# Substitutions in a minibinder against a *Campylobacter* cache domain protein

The target is a cache domain-containing protein from *Campylobacter hyointestinalis*.

Target sequence: MQEWLENKKTSLKFISLLVSNFDHTKEQNTIQDILIRSQQIANFSSTYVGYENNTMLSSRLFQSPKDYAPTQRPWYINTVLQNGIYITKPYLDVGLKIQVISICQSIKRENELQGVICGVISFESIKK

Starting binder: LTKEEIKTLFSLLVNYVLRDSGRGDSSLRDRVRAIIDDIFAEEPDVESLSSALSRFFARFLEFLRREELS

Predicted starting complex, target first:
């Protein structure tokens, strides 16, 4: 259990580092591609990022409300306060309709916060 | 996060993209590996390495898309 969790943390750190090199106002398509590929290589159920300007990107077709504000969500706020890896409590994922957790990390460029990236892990894969 | 972990994860990422594209013949795979090896030999720290790998990856994706669009 701890070994697979450490692998997820390492993968998330790598993805965060890679994404941090792209401009989230101009290069969203490239960031989207990275989210999709990172989901596949790291075996997350989905990956998503919320940016300081409240832009939301996901490896899946995410239907956020038009006024959805990532910077005001618990997963974003707690990740920033944790200053490291943050793991959510179990919740029901609307799209997958199963119990999941998210593992999250801040995205920083030159020590400046850009946003928060998360990978979703199904609760069923954790139990088995 | 070590340079070895970055190399392993980035190599998996690139290999997955090559397999998905259907254009991952041995010649292209060898050239991509050589470029990655050169980046790792030339970049002095994790941040410069990350930047170089990211820009290579963006160009690599664009290269693959051009054959499909033309």
């Amino acid at each position: 259990m701890q070994e697979w969790l450490e692998n997820k943390k390492t993968s998330l750190k790598f993805i965060s580092l890679l994404v941090s090199n792209f401009d989230h106002t101009k290069e969203q398509n490239t960031i989207q591609d990275i989210l999709i590929r990172s989901q596949q290589i790291a075996n997350f159920s989905s990956t998503y990022v919320g940016y300081e300007n409240n832009t939301m990107l996901s490896s899946r077709l995410f239907q956020s409300p038009k006024d959805y504000a990532p910077t005001q969500r618990p997963w974003y706020i707690n990740t920033v306060l944790q200053n490291g890896i943050y793991i959510t409590k179990p919740y029901l994922d609307v799209g997958l309709k199963i119990q999941v957790i998210s593992i999250c990390q801040s995205i920083k460029r030159e020590n400046e916060l850009q946003g928060v990236i998360c990978g979703v892990i199904s609760f069923e894969s954790i139990k088995k | 996060l070590t340079k070895e972990e970055i190399k392993t994860l980035f190599s998996l990422l690139v290999n997955y993209v090559l397999r998905d594209s259907g254009r991952g013949d041995s010649s292209l795979r060898d050239r991509v590996r050589a470029i990655i090896d050169d980046i790792f030999a030339e970049e002095p720290d994790v941040e410069s390495l990350s930047s170089a790998l990211s820009r290579f990856f963006a160009r690599f994706l664009e290269f693959l898309r051009r054959e499909e669009l033309s």

The structures and binding effects described here are computed predictions, not measurements.

## Arg55→Val/Ala58→Leu

Q: Is the Arg55→Val/Ala58→Leu variant predicted to be a better binder than the starting design?

A: No, predicted far worse. On the binder's third helix, Arg55 has no steady target contact, while Ala58 rests against target Phe22. The variant cannot be placed reliably on the target. Leucine may crowd Phe22, but either substitution could be responsible.

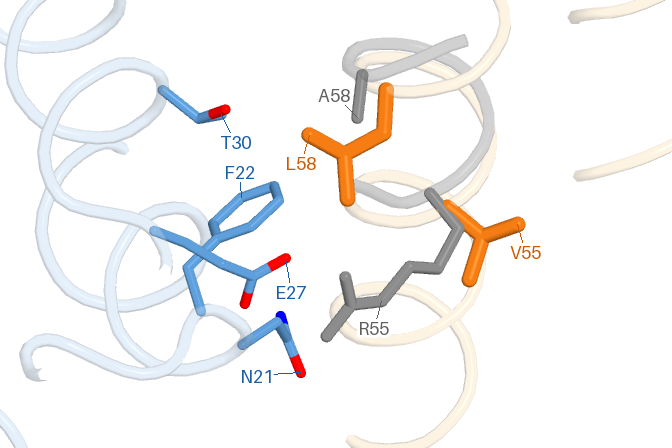
Arg55→Val/Ala58→Leu overlaid on the earlier pose, with old side chains gray, new ones orange, and target Asn21, Phe22, Glu27 and Thr30 blue. Throughout, dashed lines are the polar contacts of just the one model drawn; some don't hold up in repeat predictions, and the text doesn't count them.

## Ile6→Met/Leu13→Pro

Q: Would Ile6→Met/Leu13→Pro bind the target any differently from the running best?

A: Yes, far more weakly in the prediction. In the binder's first helix, Ile6 grazes target Phe14 and Leu17, and Leu13 lies against target Arg37 and Ile41. No dependable binding arrangement emerges afterward. Proline tends to break helices, making it the likelier culprit.

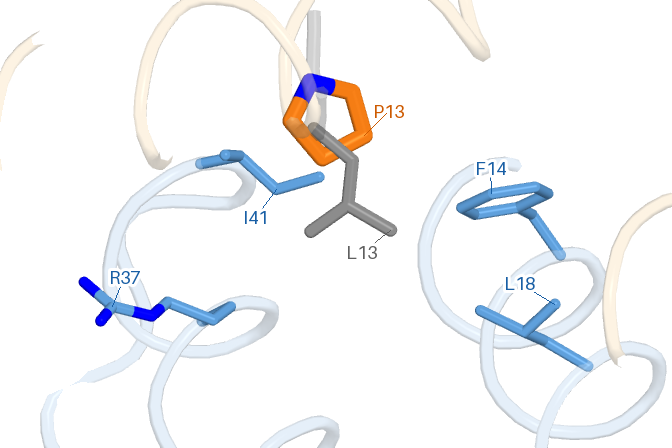
Leu13→Pro overlaid on the earlier pose, near target Phe14, Leu18, Arg37 and Ile41.

## Leu1→Gly/Leu61→Val

Q: Does Leu1→Gly/Leu61→Val make the binder bind better?

A: No, predicted binding drops. Leu1, in the binder's opening loop, touches target Lys13 and Phe14, and Leu61 in its third helix meets target Asp33. Both substitutions remove nonpolar surface, a plausible cost, though the variant's placement is too uncertain to show new contacts.

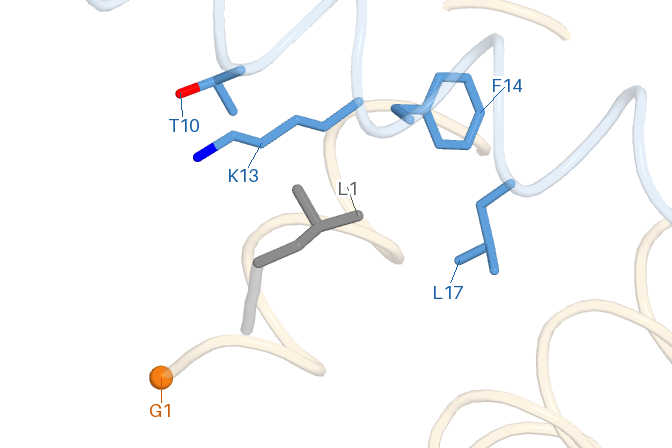
Leu1→Gly overlaid on the earlier pose, beside target Lys13 and Phe14.

## Ser54→Ala

Q: Is the Ser54→Ala variant predicted to be the better binder here?

A: Yes, predicted better. Ser54, on the binder's third helix, hydrogen-bonds to target Asn21 and the backbone of target Leu18. Alanine gives up those bonds but stays nestled against target Asn21 and Phe22. Elsewhere, binder Leu9 gains contact with target Thr10, and binder Ser50 loses its hydrogen bond to the target's Leu17 backbone.

A small nonpolar group apparently suits this spot beside an aromatic ring better than a hydroxyl does. This variant becomes the running best.

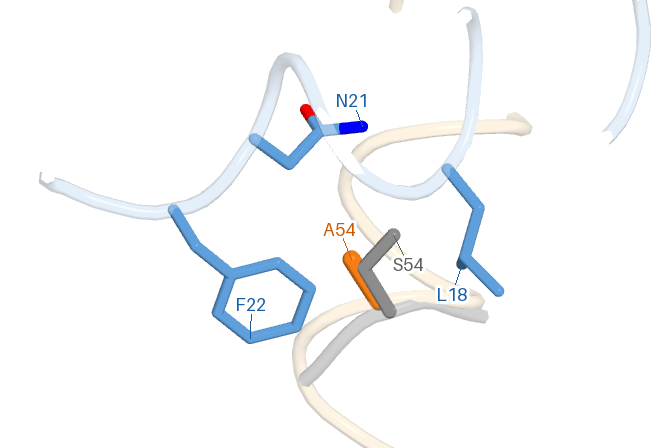
Ser54→Ala with target Leu18, Asn21 and Phe22.

## Leu9→Ser/Leu13→Ala

Q: Would Leu9→Ser/Leu13→Ala change how well the binder holds the target?

A: Yes, it is predicted to bind more weakly. Binder position 9 keeps target Phe14 but loses Thr10, and position 13 keeps target Ile41 but loses Phe14 and Arg37. Other first-helix contacts disappear too. The third helix gains some, seemingly too little to replace the leucines' hydrophobic bulk.

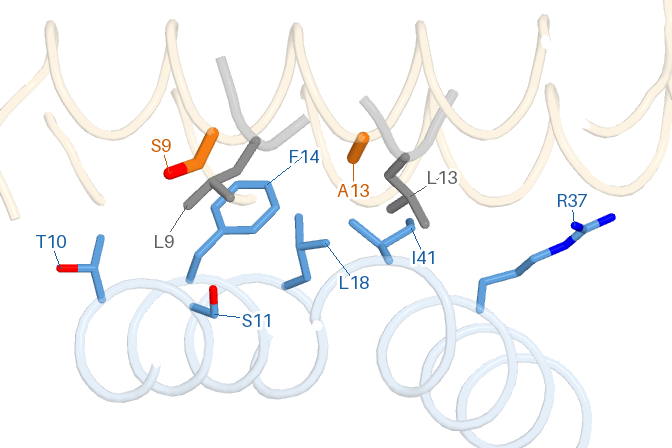
Leu9→Ser/Leu13→Ala with target Thr10, Phe14, Arg37 and Ile41.

## Tyr16→Phe/Ser50→Asn/Ala58→His

Q: Does Tyr16→Phe/Ser50→Asn/Ala58→His improve binding?

A: No, predicted binding is far worse, with no convincing complex. Phenylalanine lacks the hydroxyl that probably lets binder Tyr16 hydrogen-bond to target Gln40. The other substitutions enlarge small residues facing target Leu17, Asn21 and Phe22. Crowding there is plausible, but the effects cannot be separated.

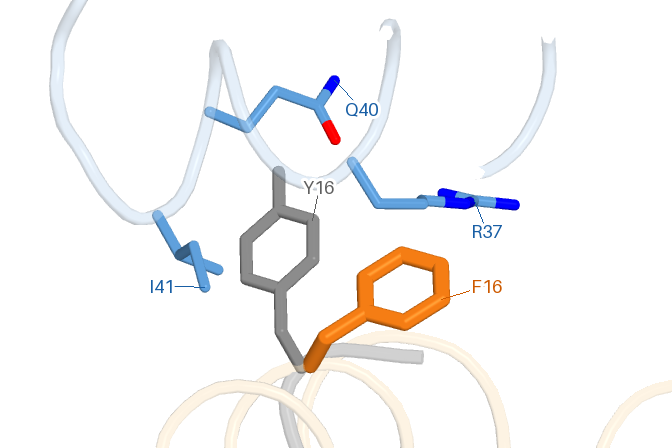
Tyr16→Phe overlaid on the earlier pose, near target Arg37, Gln40 and Ile41.

## Ala58→Ile

Q: Is Ala58→Ile predicted to give the better binder?

A: No, predicted worse. Isoleucine touches target Phe22 just as alanine does, so the contacts do not explain the loss. Leucine and histidine here also appear in losing variants, which suggests limited room for a larger side chain.

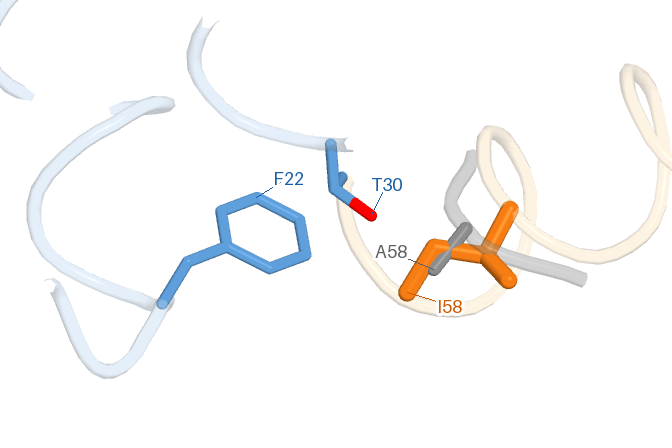
Ala58→Ile with target Phe22 and Thr30.

## Leu1→Met/Val17→Thr

Q: Would Leu1→Met/Val17→Thr bind any differently from the running best?

A: Yes, more strongly in the prediction. Binder Met1 keeps leucine's contacts with target Lys13 and Phe14, and Thr17 in the first helix keeps valine's with target Arg37. Binder Ser50 regains its hydrogen bond to the target's Leu17 backbone.

Flexible methionine may fit Phe14 better, or polar threonine may suit the charged arginine nearby. Neither is tested alone, and both carry forward.

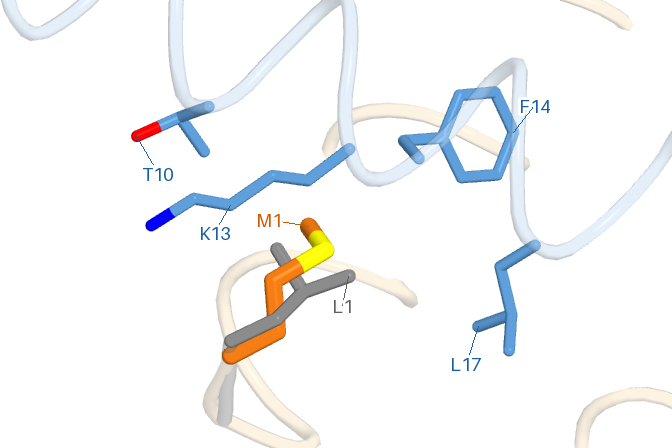
Leu1→Met with target Thr10, Lys13, Phe14 and Leu17.

## Leu9→Val/Tyr16→Arg

Q: Does Leu9→Val/Tyr16→Arg strengthen binding?

A: No, predicted binding falls sharply. Binder Val9 reaches target Phe14 but no longer Thr10, while binder Arg16 keeps target Gln40 and Ile41 but loses Arg37. Contacts with target Phe14 and Leu17 are lost elsewhere. Valine's shorter reach and repulsion between the arginines could both contribute.

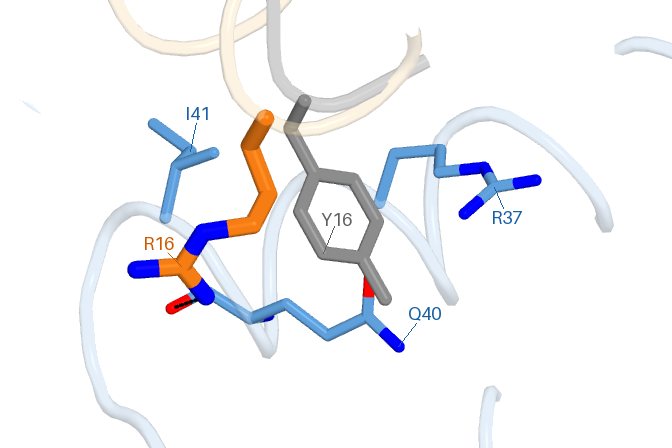
Tyr16→Arg with target Arg37, Gln40 and Ile41.

## Leu53→Met

Q: Is the Leu53→Met variant predicted to be the better binder?

A: No, predicted far worse. Leu53, on the binder's third helix, only brushes target Leu18, yet with methionine the binder has no reliable placement. That faint contact does not explain the result. Leucine may instead support the binder's own fold.

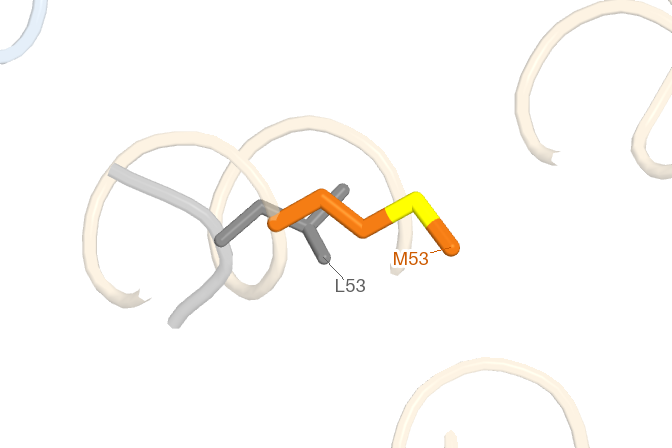
Leu53→Met, with no target residue close enough to be drawn.

## Met1→Ser

Q: Would Met1→Ser alter binding relative to the running best?

A: Yes, it is expected to bind far more weakly. Binder Met1 lies against target Lys13 and Phe14, whereas the serine variant yields no trustworthy complex. Together with the earlier glycine variant, this suggests the position needs a sizeable hydrophobic side chain.

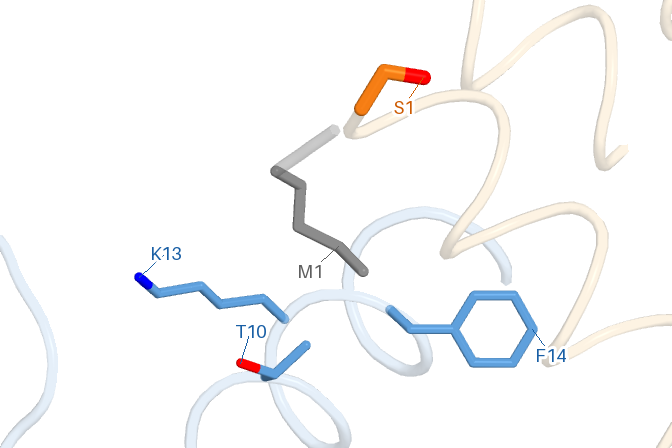
Met1→Ser overlaid on the earlier pose, beside target Thr10, Lys13 and Phe14.

## Leu12→Val/Arg65→Phe

Q: Does Leu12→Val/Arg65→Phe help the binder bind?

A: No, modelled binding is far worse. Shortening binder Leu12 leaves only a glancing touch on target Ile41. On the third helix, Phe65 meets target Arg37, where Arg65 skimmed target Asp33. The first helix also loses contacts with target Thr10 and Arg37, so the new contact may come at the expense of that helix's fit.

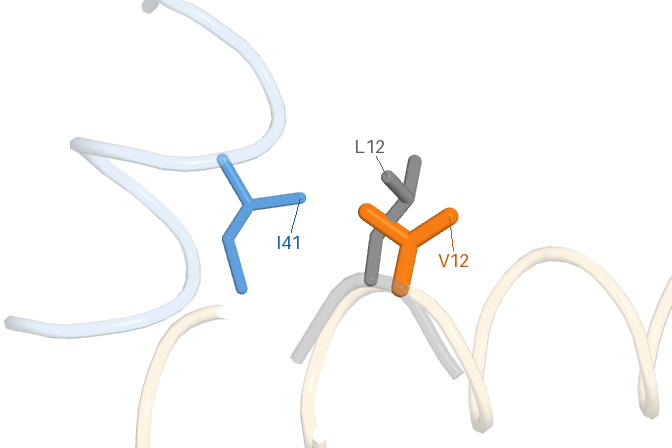
Leu12→Val with target Ile41.

## Ala54→Asp

Q: Is Ala54→Asp predicted to make a better binder?

A: No, predicted far worse. Binder Ala54 sits against target Asn21 and Phe22, and aspartate leaves the binding arrangement unresolved. Burying a charge there is probably costly, consistent with alanine also outperforming polar serine.

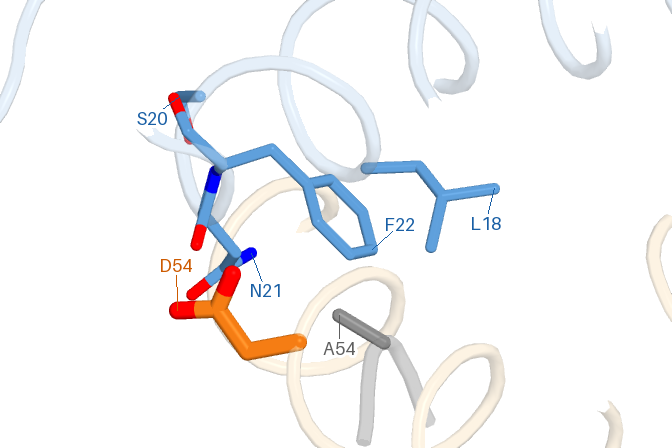
Ala54→Asp overlaid on the earlier pose, near target Leu18, Asn21 and Phe22.

## Glu5→Gly

Q: Would Glu5→Gly make any difference to binding?

A: Yes, predicted binding is weaker. Binder Glu5 leans on target Thr10, while glycine makes no lasting contact. Binder Leu9 also loses Thr10, and target Leu17 loses its contact with binder Val46 and its hydrogen bond with binder Ser50. Beyond removing a side chain, glycine may loosen the first helix.

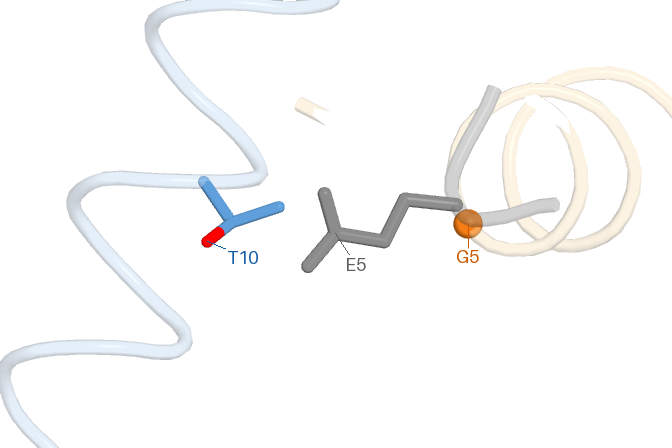
Glu5→Gly with target Thr10.

## Tyr16→Ile/Ser50→Ala/Phe57→Tyr

Q: Does Tyr16→Ile/Ser50→Ala/Phe57→Tyr make the binder bind better?

A: Yes, predicted binding goes up. Binder Ile16 retains target Arg37, Gln40 and Ile41, and binder Tyr57 retains target Ile34. Binder Ala50 still touches target Leu17 but drops the hydrogen bonds to it and to target Asn21. Binder Arg19 gains a hydrogen bond to target Gln40, while binder Leu13 and Ala58 lose target Phe14 and Phe22, respectively.

The serine-to-alanine swap echoes position 54, suggesting this patch favors small nonpolar groups, though no single substitution can take the credit. All three carry forward.

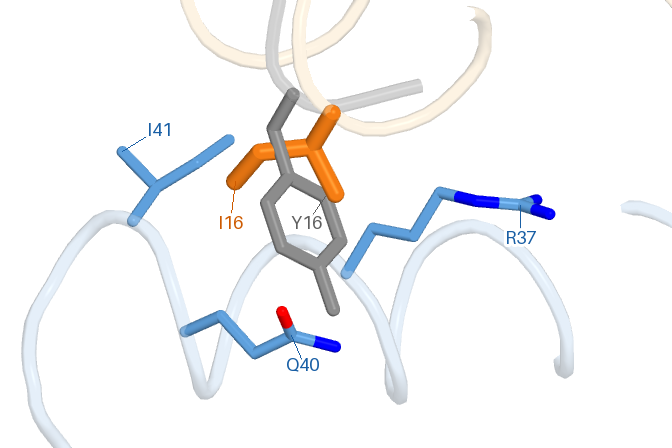
Tyr16→Ile with target Arg37, Gln40 and Ile41.

## Glu5→Leu/Ala50→Arg/Leu53→Ile

Q: Is the Glu5→Leu/Ala50→Arg/Leu53→Ile variant predicted to be the better binder?

A: No, predicted far worse. Beforehand, binder Glu5 meets target Thr10, Ala50 meets target Leu17, and Leu53 grazes target Leu18. The new contacts cannot be assigned with confidence. Arginine may be too bulky for alanine's spot, and position 53 is already sensitive to a modest change.

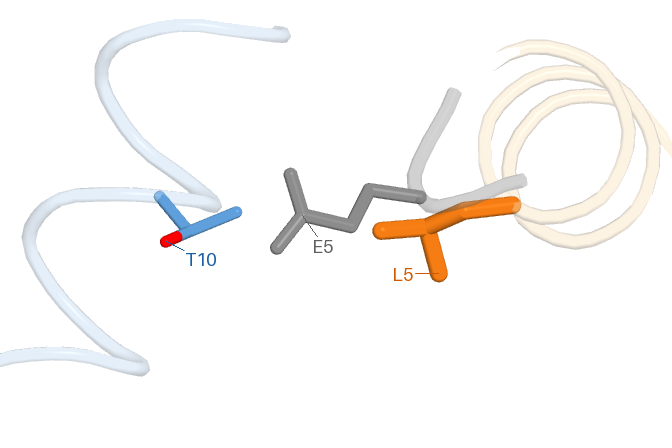
Glu5→Leu overlaid on the earlier pose, beside target Thr10.

## Leu9→Phe/Ile16→Val/Tyr57→Asp

Q: Would Leu9→Phe/Ile16→Val/Tyr57→Asp bind any differently from the running best?

A: Yes, far more weakly in the prediction, with no clear placement. The substitutions enlarge the residue facing target Phe14, shorten the one facing target Arg37, Gln40 and Ile41, and replace a ring with a charge beside hydrophobic target Ile34. The charge looks least suitable, though any could contribute.

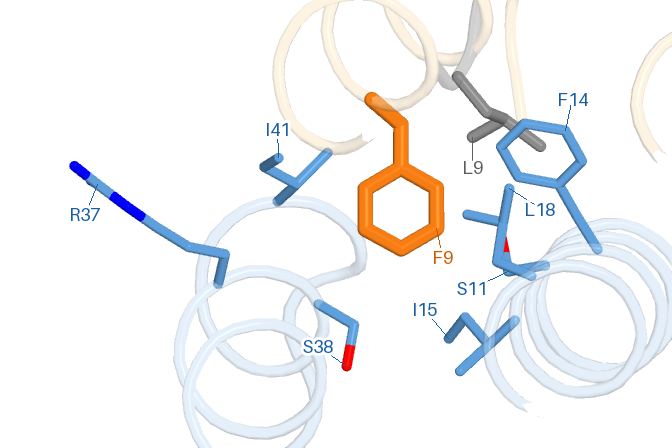
Leu9→Phe with target Ser11, Phe14, Leu18 and Ile41.

## The resulting design

The overall best carries Leu1→Met/Tyr16→Ile/Val17→Thr/Ser50→Ala/Ser54→Ala/Phe57→Tyr. It is predicted to bind far better than the starting design, with a confidently modelled interface.

Final binder: MTKEEIKTLFSLLVNITLRDSGRGDSSLRDRVRAIIDDIFAEEPDVESLASALARFYARFLEFLRREELS

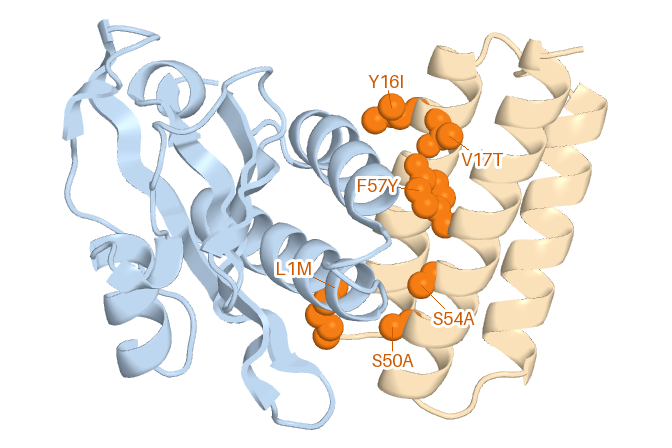
The whole final complex, with the target pale blue, the binder pale orange, and side chains that differ from the start as orange spheres.

## What this target wants from a binder

The predictions favor a largely hydrophobic face built from the binder's first and third helices. Target Phe14 is covered by binder Met1, Ile6, Leu9 and Phe10, and target Ile41 by binder Leu12, Leu13 and Ile16. Sizeable nonpolar side chains appear to suit both patches. Polar binder residues complete the surface: Glu5 rests on target Thr10, Thr17 touches target Arg37, Asp20 forms a salt bridge with that arginine, and Arg19 hydrogen-bonds to target Gln40.

Near target Leu17, Asn21 and Phe22, the predictions favor small side chains, with alanine at binder positions 50, 54 and 58, even at the cost of hydrogen bonds. They also favor keeping binder Leu53 and, less certainly, an aromatic residue at 57 against target Ile34.

The clearest things to avoid, from single substitutions in the binder, are serine at 1, glycine at 5, methionine at 53, aspartate at 54 and isoleucine at 58. Combined variants add more tentative warnings against proline in the first helix, shortening its leucines, and placing charges at 16, 50 or 57.